An arginine in a loop, right beside a tyrosine, is the most distinctive residue of this site on a tick transposon protein from Ixodidae; the sequence may be a single domain. The binder is a 94-residue minibinder. All structures and effects on binding here come from computer prediction, not laboratory testing.

Target sequence: MQEFLELQTKRRLQSHETIVEYMYSKNAILNKAPYRLAEEERISLILSGIEDDTWAHPLAAQLCGTVTELIDRAALLDARRRTTLCAENDKKPSSSTASRGQG

Starting binder: SSPREEMARELRREIRADPGLAARYLRFFRRLAEAGPSEEELERYEREGRPPPGSSRYELRFGPLANPATADRPSSRQIVRLVEQARAELAAEQ

The two are predicted to dock like this:
Amino acid sequence: MQEFLELQTKRRLQSHETIVEYMYSKNAILNKAPYRLAEEERISLILSGIEDDTWAHPLAAQLCGTVTELIDRAALLDARRRTTLCAENDKKPSSSTASRGQG
Amino acid sequence: SSPREEMARELRREIRADPGLAARYLRFFRRLAEAGPSEEELERYEREGRPPPGSSRYELRFGPLANPATADRPSSRQIVRLVEQARAELAAEQ
Repeated sequence: MQEFLELQTKRRLQSHETIVEYMYSKNAILNKAPYRLAEEERISLILSGIEDDTWAHPLAAQLCGTVTELIDRAALLDARRRTTLCAENDKKPSSSTASRGQG
Repeated sequence: SSPREEMARELRREIRADPGLAARYLRFFRRLAEAGPSEEELERYEREGRPPPGSSRYELRFGPLANPATADRPSSRQIVRLVEQARAELAAEQ
């Protein structure tokens, strides 16, 4: 029990990976749980590993019922943000200042 | 022995070696169970082996088991009961 809880607690969203890569990797760890995890419990643990509020808040508000739905929603949001950032960079080429959640 | 009986023995062994684990496990699994399905929803799923008909939100929450390999293992609510029982049994040995 204790080893599993340490592994899942230590697995957090990192700056070098996408949200979707994180979610697949975290869910793979959760599949090794020595006890039964409901989908809502998996979602709670996945979200708890996200310290970046620009992800944590919108994803919590989606009210997803399954990990598959959560991943699909995250993929859509990630794609929209990349498209929006490309459009903003075309008109306003400045680096964003909101990097405090990376720390 | 069943996976639940193995879990009960392992939890008792861990808590005997480190009594502070009982409080930590109870805090973690109680909070986790609050995020999960209600006891009534779990009983219905276990009884029927699938979500109740006509509930789109329930069907999304209880669709095909995410990991069938753990379907026979204790839930977070059952872990709380097993930890409480282990603590009570160890206290009775003193």

Problem: Evaluate how Leu21Ile/Pro51Ala affects the starting binder.

Solution: It is predicted to outperform the start and becomes the running best. Ile21, in helix 2, rests against target Gln2 as leucine did, while loop position 51 makes no steady contact either way. Binder Ala71 gains a backbone hydrogen bond to target Arg36, but Glu14 loses its bond to target Gln2. Neither mutation can be credited alone.

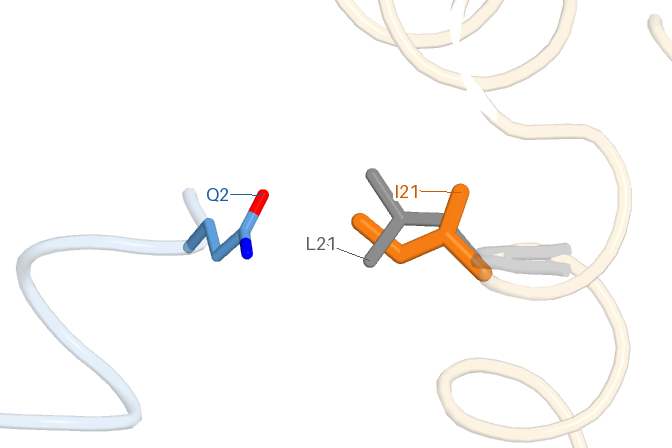
Leu21Ile beside target Gln2, with the old side chain gray, the new one orange and the target blue. Each close-up shows one of several predicted models, with close polar atoms joined by dashes; the text follows the consensus of the predictions, so the two can differ.

Problem: Is the effect of Glu14Lys on affinity positive, negative, or null?

Solution: Strongly negative, by prediction. Glu14, in helix 1, only grazes target Met1 and Gln2. With lysine, that contact disappears, the binder shifts, and its Glu46 loses a salt bridge to target Arg36. Perhaps positive charge is unwelcome near the target's amino terminus.

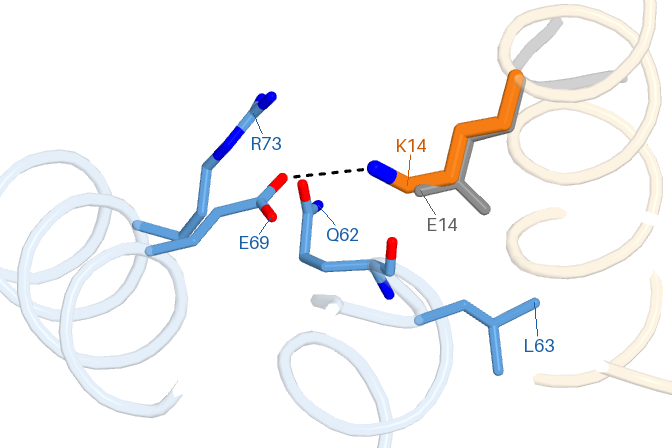
Glu14Lys near target Gln62, Leu63, Glu69 and Arg73, with the old binder overlaid on the new pose.

Problem: Does Phe28Gln/Thr70Tyr compromise predicted binding relative to the running best?

Solution: No, it roughly matches it and is not kept. In helix 2, glutamine gives up phenylalanine's packing on target Leu5 and Leu45. In the loop, Tyr70 replaces glancing contacts with packing on target Asn31 and Arg36 and a hydrogen bond to the Asn31 backbone. Gain and loss may cancel.

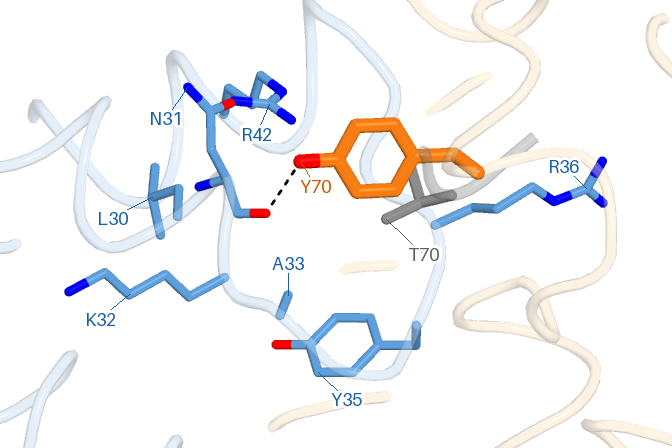
Thr70Tyr among target Asn31, Tyr35 and Arg36.

Problem: Evaluate how Leu32Ala affects this binder compared with the running best.

Solution: It is predicted to outperform the running best and replaces it. Leu32, in helix 2, lies against target Tyr35, Glu41 and Leu45, whereas alanine just brushes Glu41. Binder Met7 now reaches target Tyr35, so the smaller side chain may let the surfaces settle together.

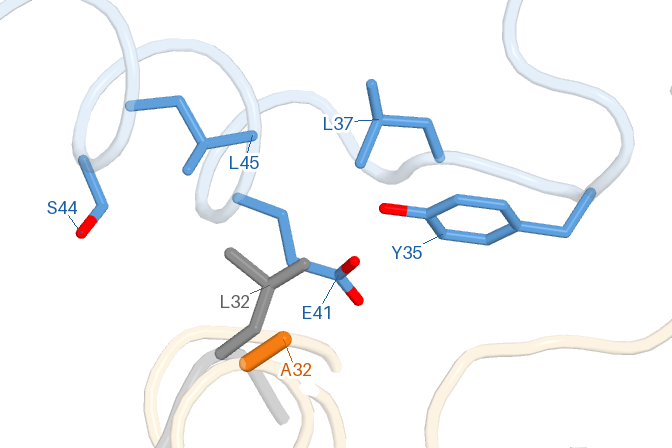
Leu32Ala beside target Tyr35, Glu41 and Leu45.

Problem: Is the effect of Glu14Arg/Leu60Glu on affinity positive, negative, or null?

Solution: The predicted effect is negative. Arg14 gains packing on target Gln2, but position 60, in helix 4, loses its faint contact with target Glu39. The pose shifts and binder Met7 leaves target Tyr35. Either new charge could be responsible.

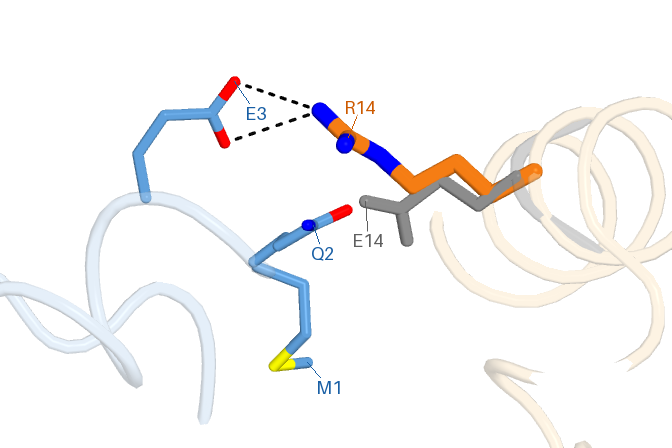
Glu14Arg near target Met1, Gln2 and Glu3.

Problem: Does Tyr25Phe compromise binding relative to the running best?

Solution: No, predicted binding is about equal, and tyrosine stays. The helix 2 ring still covers target Met1, Gln2 and Leu5. Its hydrogen bond to the Gln2 backbone goes, while binder Glu14 gains one to the target's Met1 backbone. The hydroxyl seems dispensable.

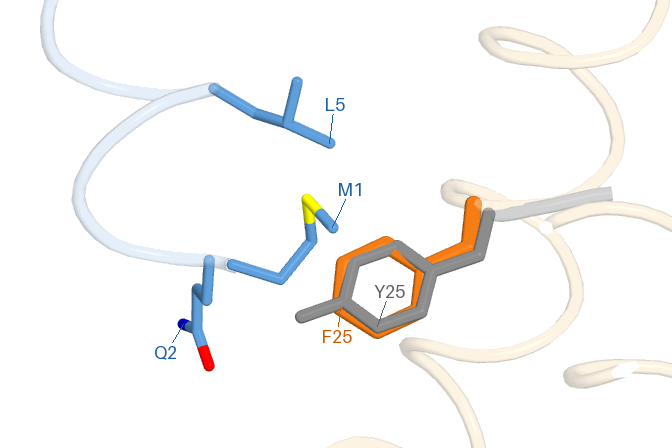
Tyr25Phe against target Met1, Gln2 and Leu5.

Problem: Evaluate how Ala71Arg/Ser75Tyr affects this binder.

Solution: It is predicted to fall far below the running best, with no reliable placement on the target. Both loop positions adjoin target Arg36, Ala71 through a backbone hydrogen bond and Ser75 only lightly. Larger side chains might crowd this spot, and arginine could repel arginine.

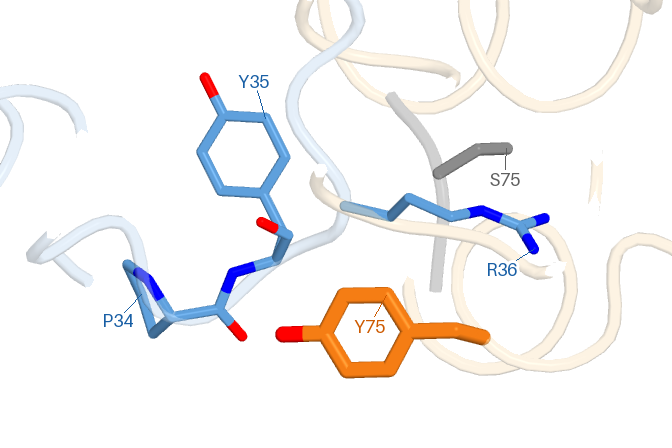
Ser75Tyr overlaid on the earlier pose, near target Pro34, Tyr35 and Arg36.

Problem: Is the effect of Glu14Lys/Glu46Lys on affinity positive, negative, or null?

Solution: Strongly negative in the prediction, which leaves the binder's position uncertain. Glu46, in helix 3, has no steady contact in the running best. Lys14 has already done badly alone, so the second charge reversal need not be the cause.

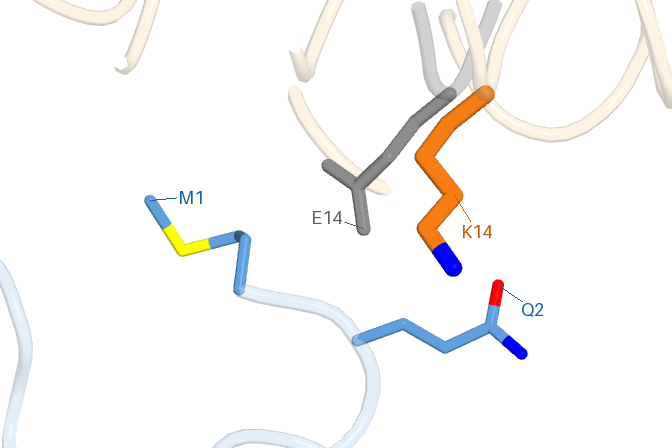
Glu14Lys overlaid on the earlier pose, near target Met1 and Gln2.

Problem: Does Leu42Asp/Arg73Phe compromise binding relative to the running best?

Solution: No, it is a predicted improvement and becomes the running best. In helix 3, Asp42 turns leucine's marginal contact with target Arg36 into a salt bridge. In the loop, Arg73 packs only on target Tyr35, whereas Phe73 spans Pro34, Tyr35 and Arg36. Charge pairing and broader aromatic packing both plausibly help, though their shares are unknown.

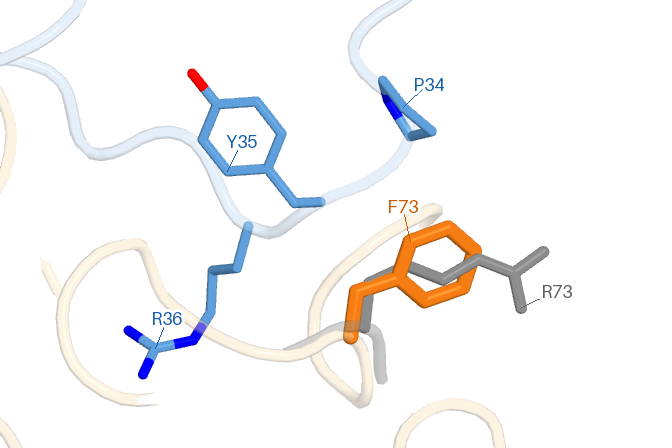
Arg73Phe against target Pro34, Tyr35 and Arg36.

Problem: Evaluate how Tyr25Gln/Ser75Ala affects this binder.

Solution: It is predicted to underperform the running best by far, and no convincing complex emerges. Tyr25 covers target Met1 and Leu5, while Ser75 merely skims target Arg36. Replacing the ring with a polar amide is the likelier cause, though it is not tested alone.

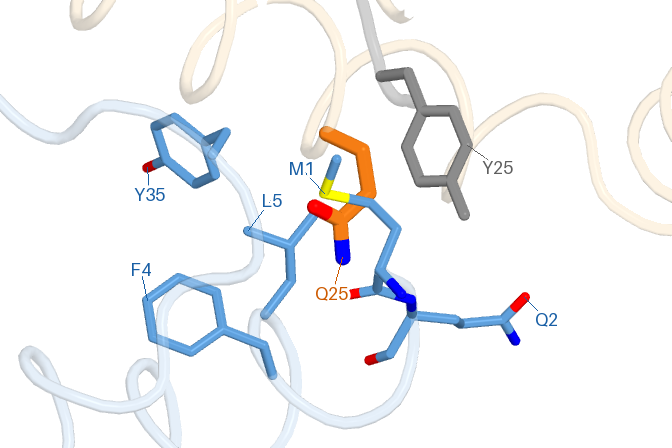
Tyr25Gln overlaid on the earlier pose, near target Met1, Leu5 and Tyr35.

Problem: Is the effect of Tyr25Leu/Gly36Gln on affinity positive, negative, or null?

Solution: Negative, as modelled. Leu25 hardly reaches target Met1 and Leu5, suggesting that hydrophobicity without the ring's reach is insufficient. Binder Gln36, in a loop, only brushes target Glu41, much as glycine did. Helix 1 gains contacts with target Met1 and Pro34 but loses Tyr35.

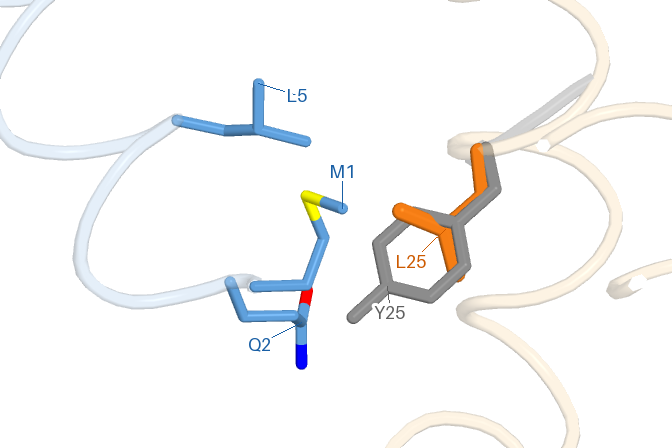
Tyr25Leu beside target Met1, Gln2 and Leu5.

Problem: Does Glu46Val/Phe62Arg compromise binding relative to the running best?

Solution: No, it is predicted to be about even and is not adopted. Either residue at position 46 only grazes target Arg36, and position 62, in helix 4, makes no steady contact. Both appear peripheral.

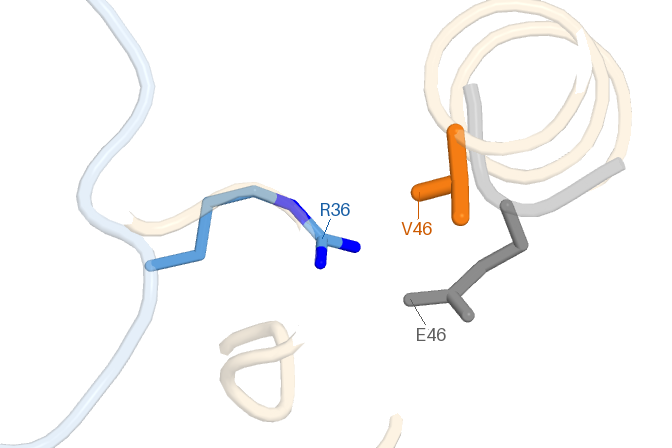
Glu46Val near target Arg36, with the old binder overlaid on the new pose.

Problem: Evaluate how Phe28Val/Asp42Gln affects this binder.

Solution: It is expected to trail the running best by a wide margin. The short Val28 loses target Leu45 and scarcely meets Leu5, while neutral Gln42 gives up the salt bridge to target Arg36. Two anchors go together, so the damage cannot be apportioned.

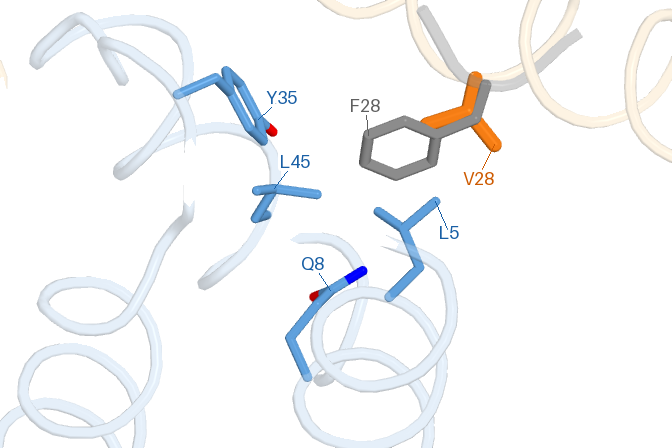
Phe28Val near target Leu5, Tyr35 and Leu45.

Problem: Is the effect of Glu14Arg/Phe28Tyr on affinity positive, negative, or null?

Solution: The prediction is strongly negative, with no dependable pose. Tyr28 would bring a hydroxyl to where phenylalanine meets target Leu5 and Leu45, which may be costly. However, Arg14 also appeared in an earlier weaker candidate and could account for the loss.

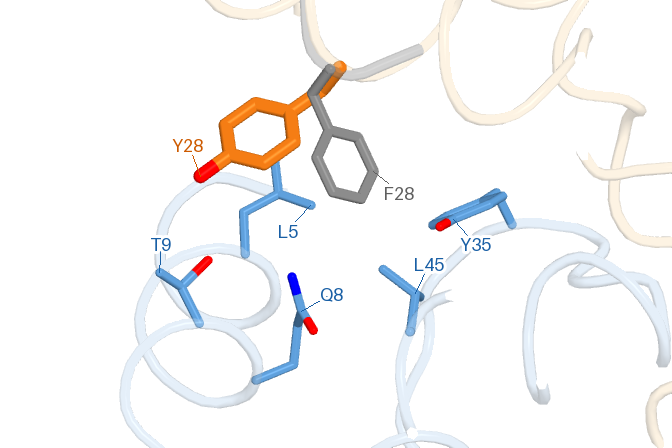
Phe28Tyr overlaid on the earlier pose, near target Leu5, Gln8 and Leu45.

Problem: Does Phe28Arg compromise binding relative to the running best?

Solution: Yes, severely, according to the prediction, which cannot place the binder confidently. This single mutation swaps the ring lying on target Leu5 and Leu45 for a charged group, which those leucines probably accommodate poorly.

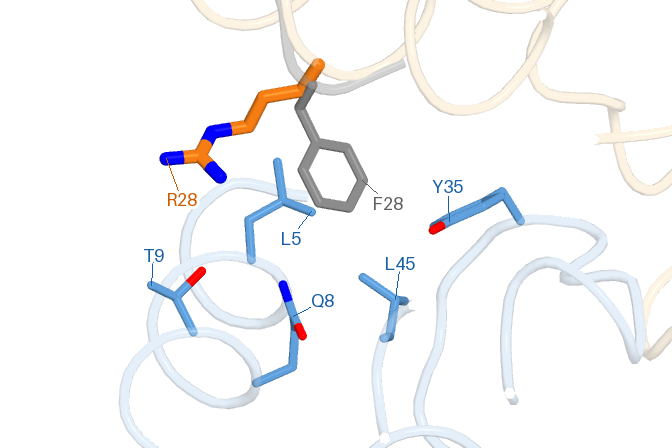
Phe28Arg overlaid on the earlier pose, near target Leu5, Gln8 and Leu45.

Problem: Evaluate how Arg57Leu affects this binder.

Solution: It is predicted to roughly match the running best, which stays. Neither side chain at this helix 4 position contacts the target steadily, so the lost charge seems to matter little.

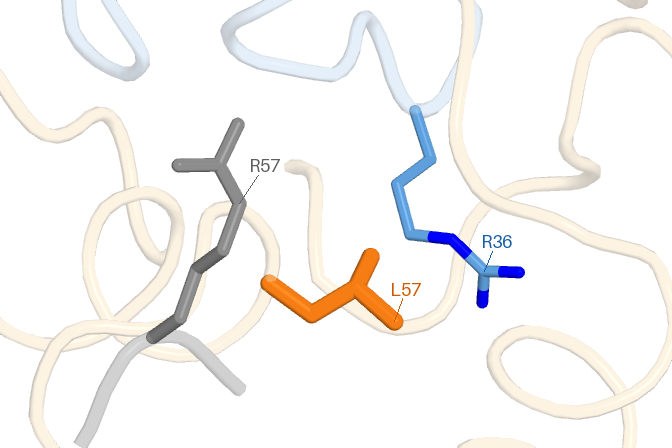
Arg57Leu and target Arg36, with the old binder overlaid on the new pose.

Problem: Is the effect of Tyr45Glu/Ile79Leu on affinity positive, negative, or null?

Solution: Negative, by computation. In helix 3, Tyr45 leans on target Arg36, but glutamate instead sits near the like-charged target Glu40. In helix 5, Leu79 keeps isoleucine's contact with target Tyr35 and adds Met1, while binder Phe29 loses target Leu5. Repulsion and lost ring packing may outweigh the gains.

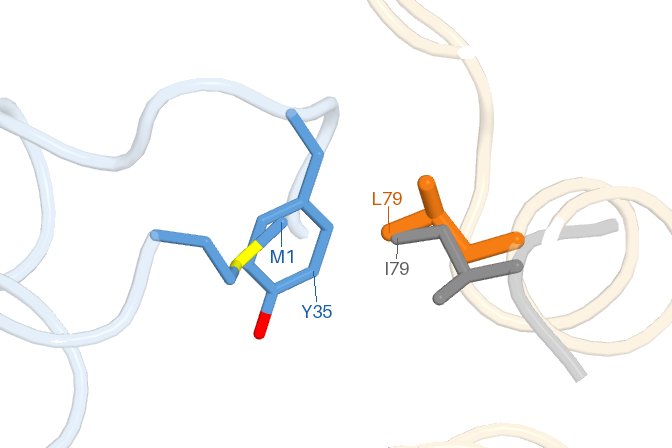
Ile79Leu beside target Met1 and Tyr35.

Problem: Does Glu14Tyr/Phe28Lys compromise binding relative to the running best?

Solution: Yes, predicted binding is far worse and the pose is unresolved. Lys28, like arginine, would put a charge against target Leu5 and Leu45. That could suffice, leaving the effect of Tyr14 near target Met1 and Gln2 unknown.

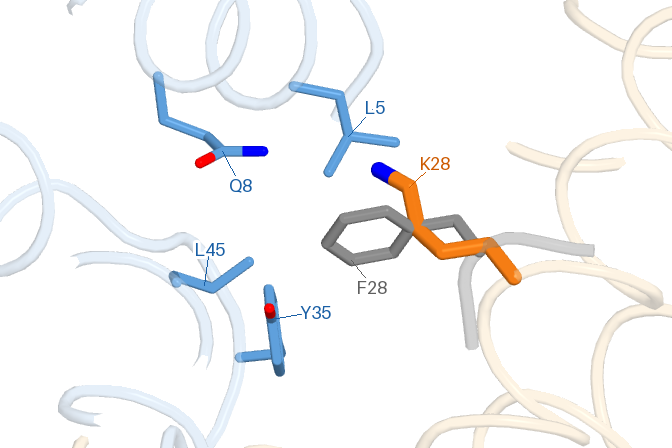
Phe28Lys overlaid on the earlier pose, near target Leu5, Gln8 and Leu45.

Problem: Evaluate how Tyr25Phe/Ala32Glu affects this binder.

Solution: It is predicted to do far worse than the running best, without a trustworthy pose. Phe25 was tolerated in an earlier design, so suspicion falls on Glu32, which would add bulk and negative charge where alanine brushes target Glu41.

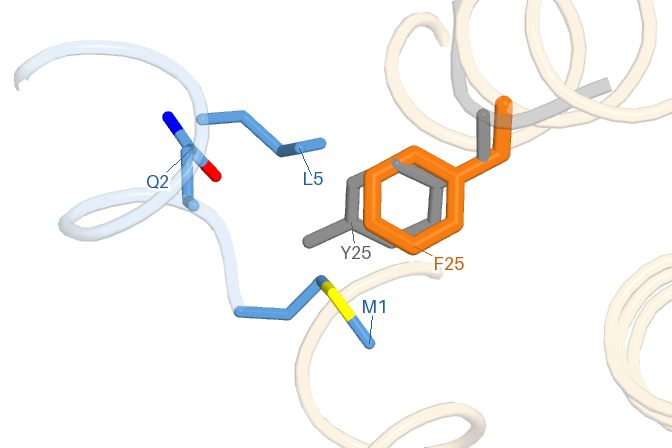
Tyr25Phe overlaid on the earlier pose, near target Met1, Gln2 and Leu5.

The best design overall carries Leu21Ile/Leu32Ala/Leu42Asp/Pro51Ala/Arg73Phe. It is predicted to bind far better than the start, with a confidently modelled interface.

Final binder: SSPREEMARELRREIRADPGIAARYLRFFRRAAEAGPSEEEDERYEREGRAPPGSSRYELRFGPLANPATADFPSSRQIVRLVEQARAELAAEQ

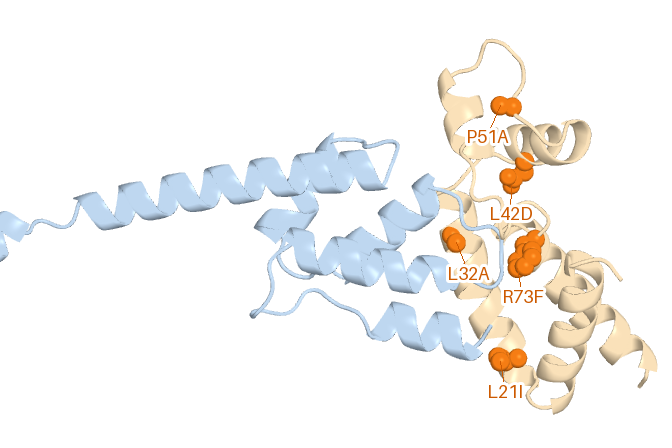
The final complex, with the target pale blue, the binder pale orange and the mutated side chains as orange spheres.

The predictions favor aromatic rings at binder positions 25, 28 and 29 over the hydrophobic patch of target Met1, Leu5, Tyr35 and Leu45, supported by binder Met7 and Ile79, with a small alanine at 32. Around target Arg36, they favor the binder's Asp42 salt bridge together with Phe73, alongside Tyr45 packing and a backbone hydrogen bond from Pro74. Binder Arg61 and Ser76 supply polar partners for target Glu40 and Glu41.

They argue against positive charge at binder positions 14 and 28 and, less firmly because the mutations came in pairs, against losing the ring at 25, enlarging 71 and 75 together, or placing glutamate at 32 or 45 near the target's own glutamates.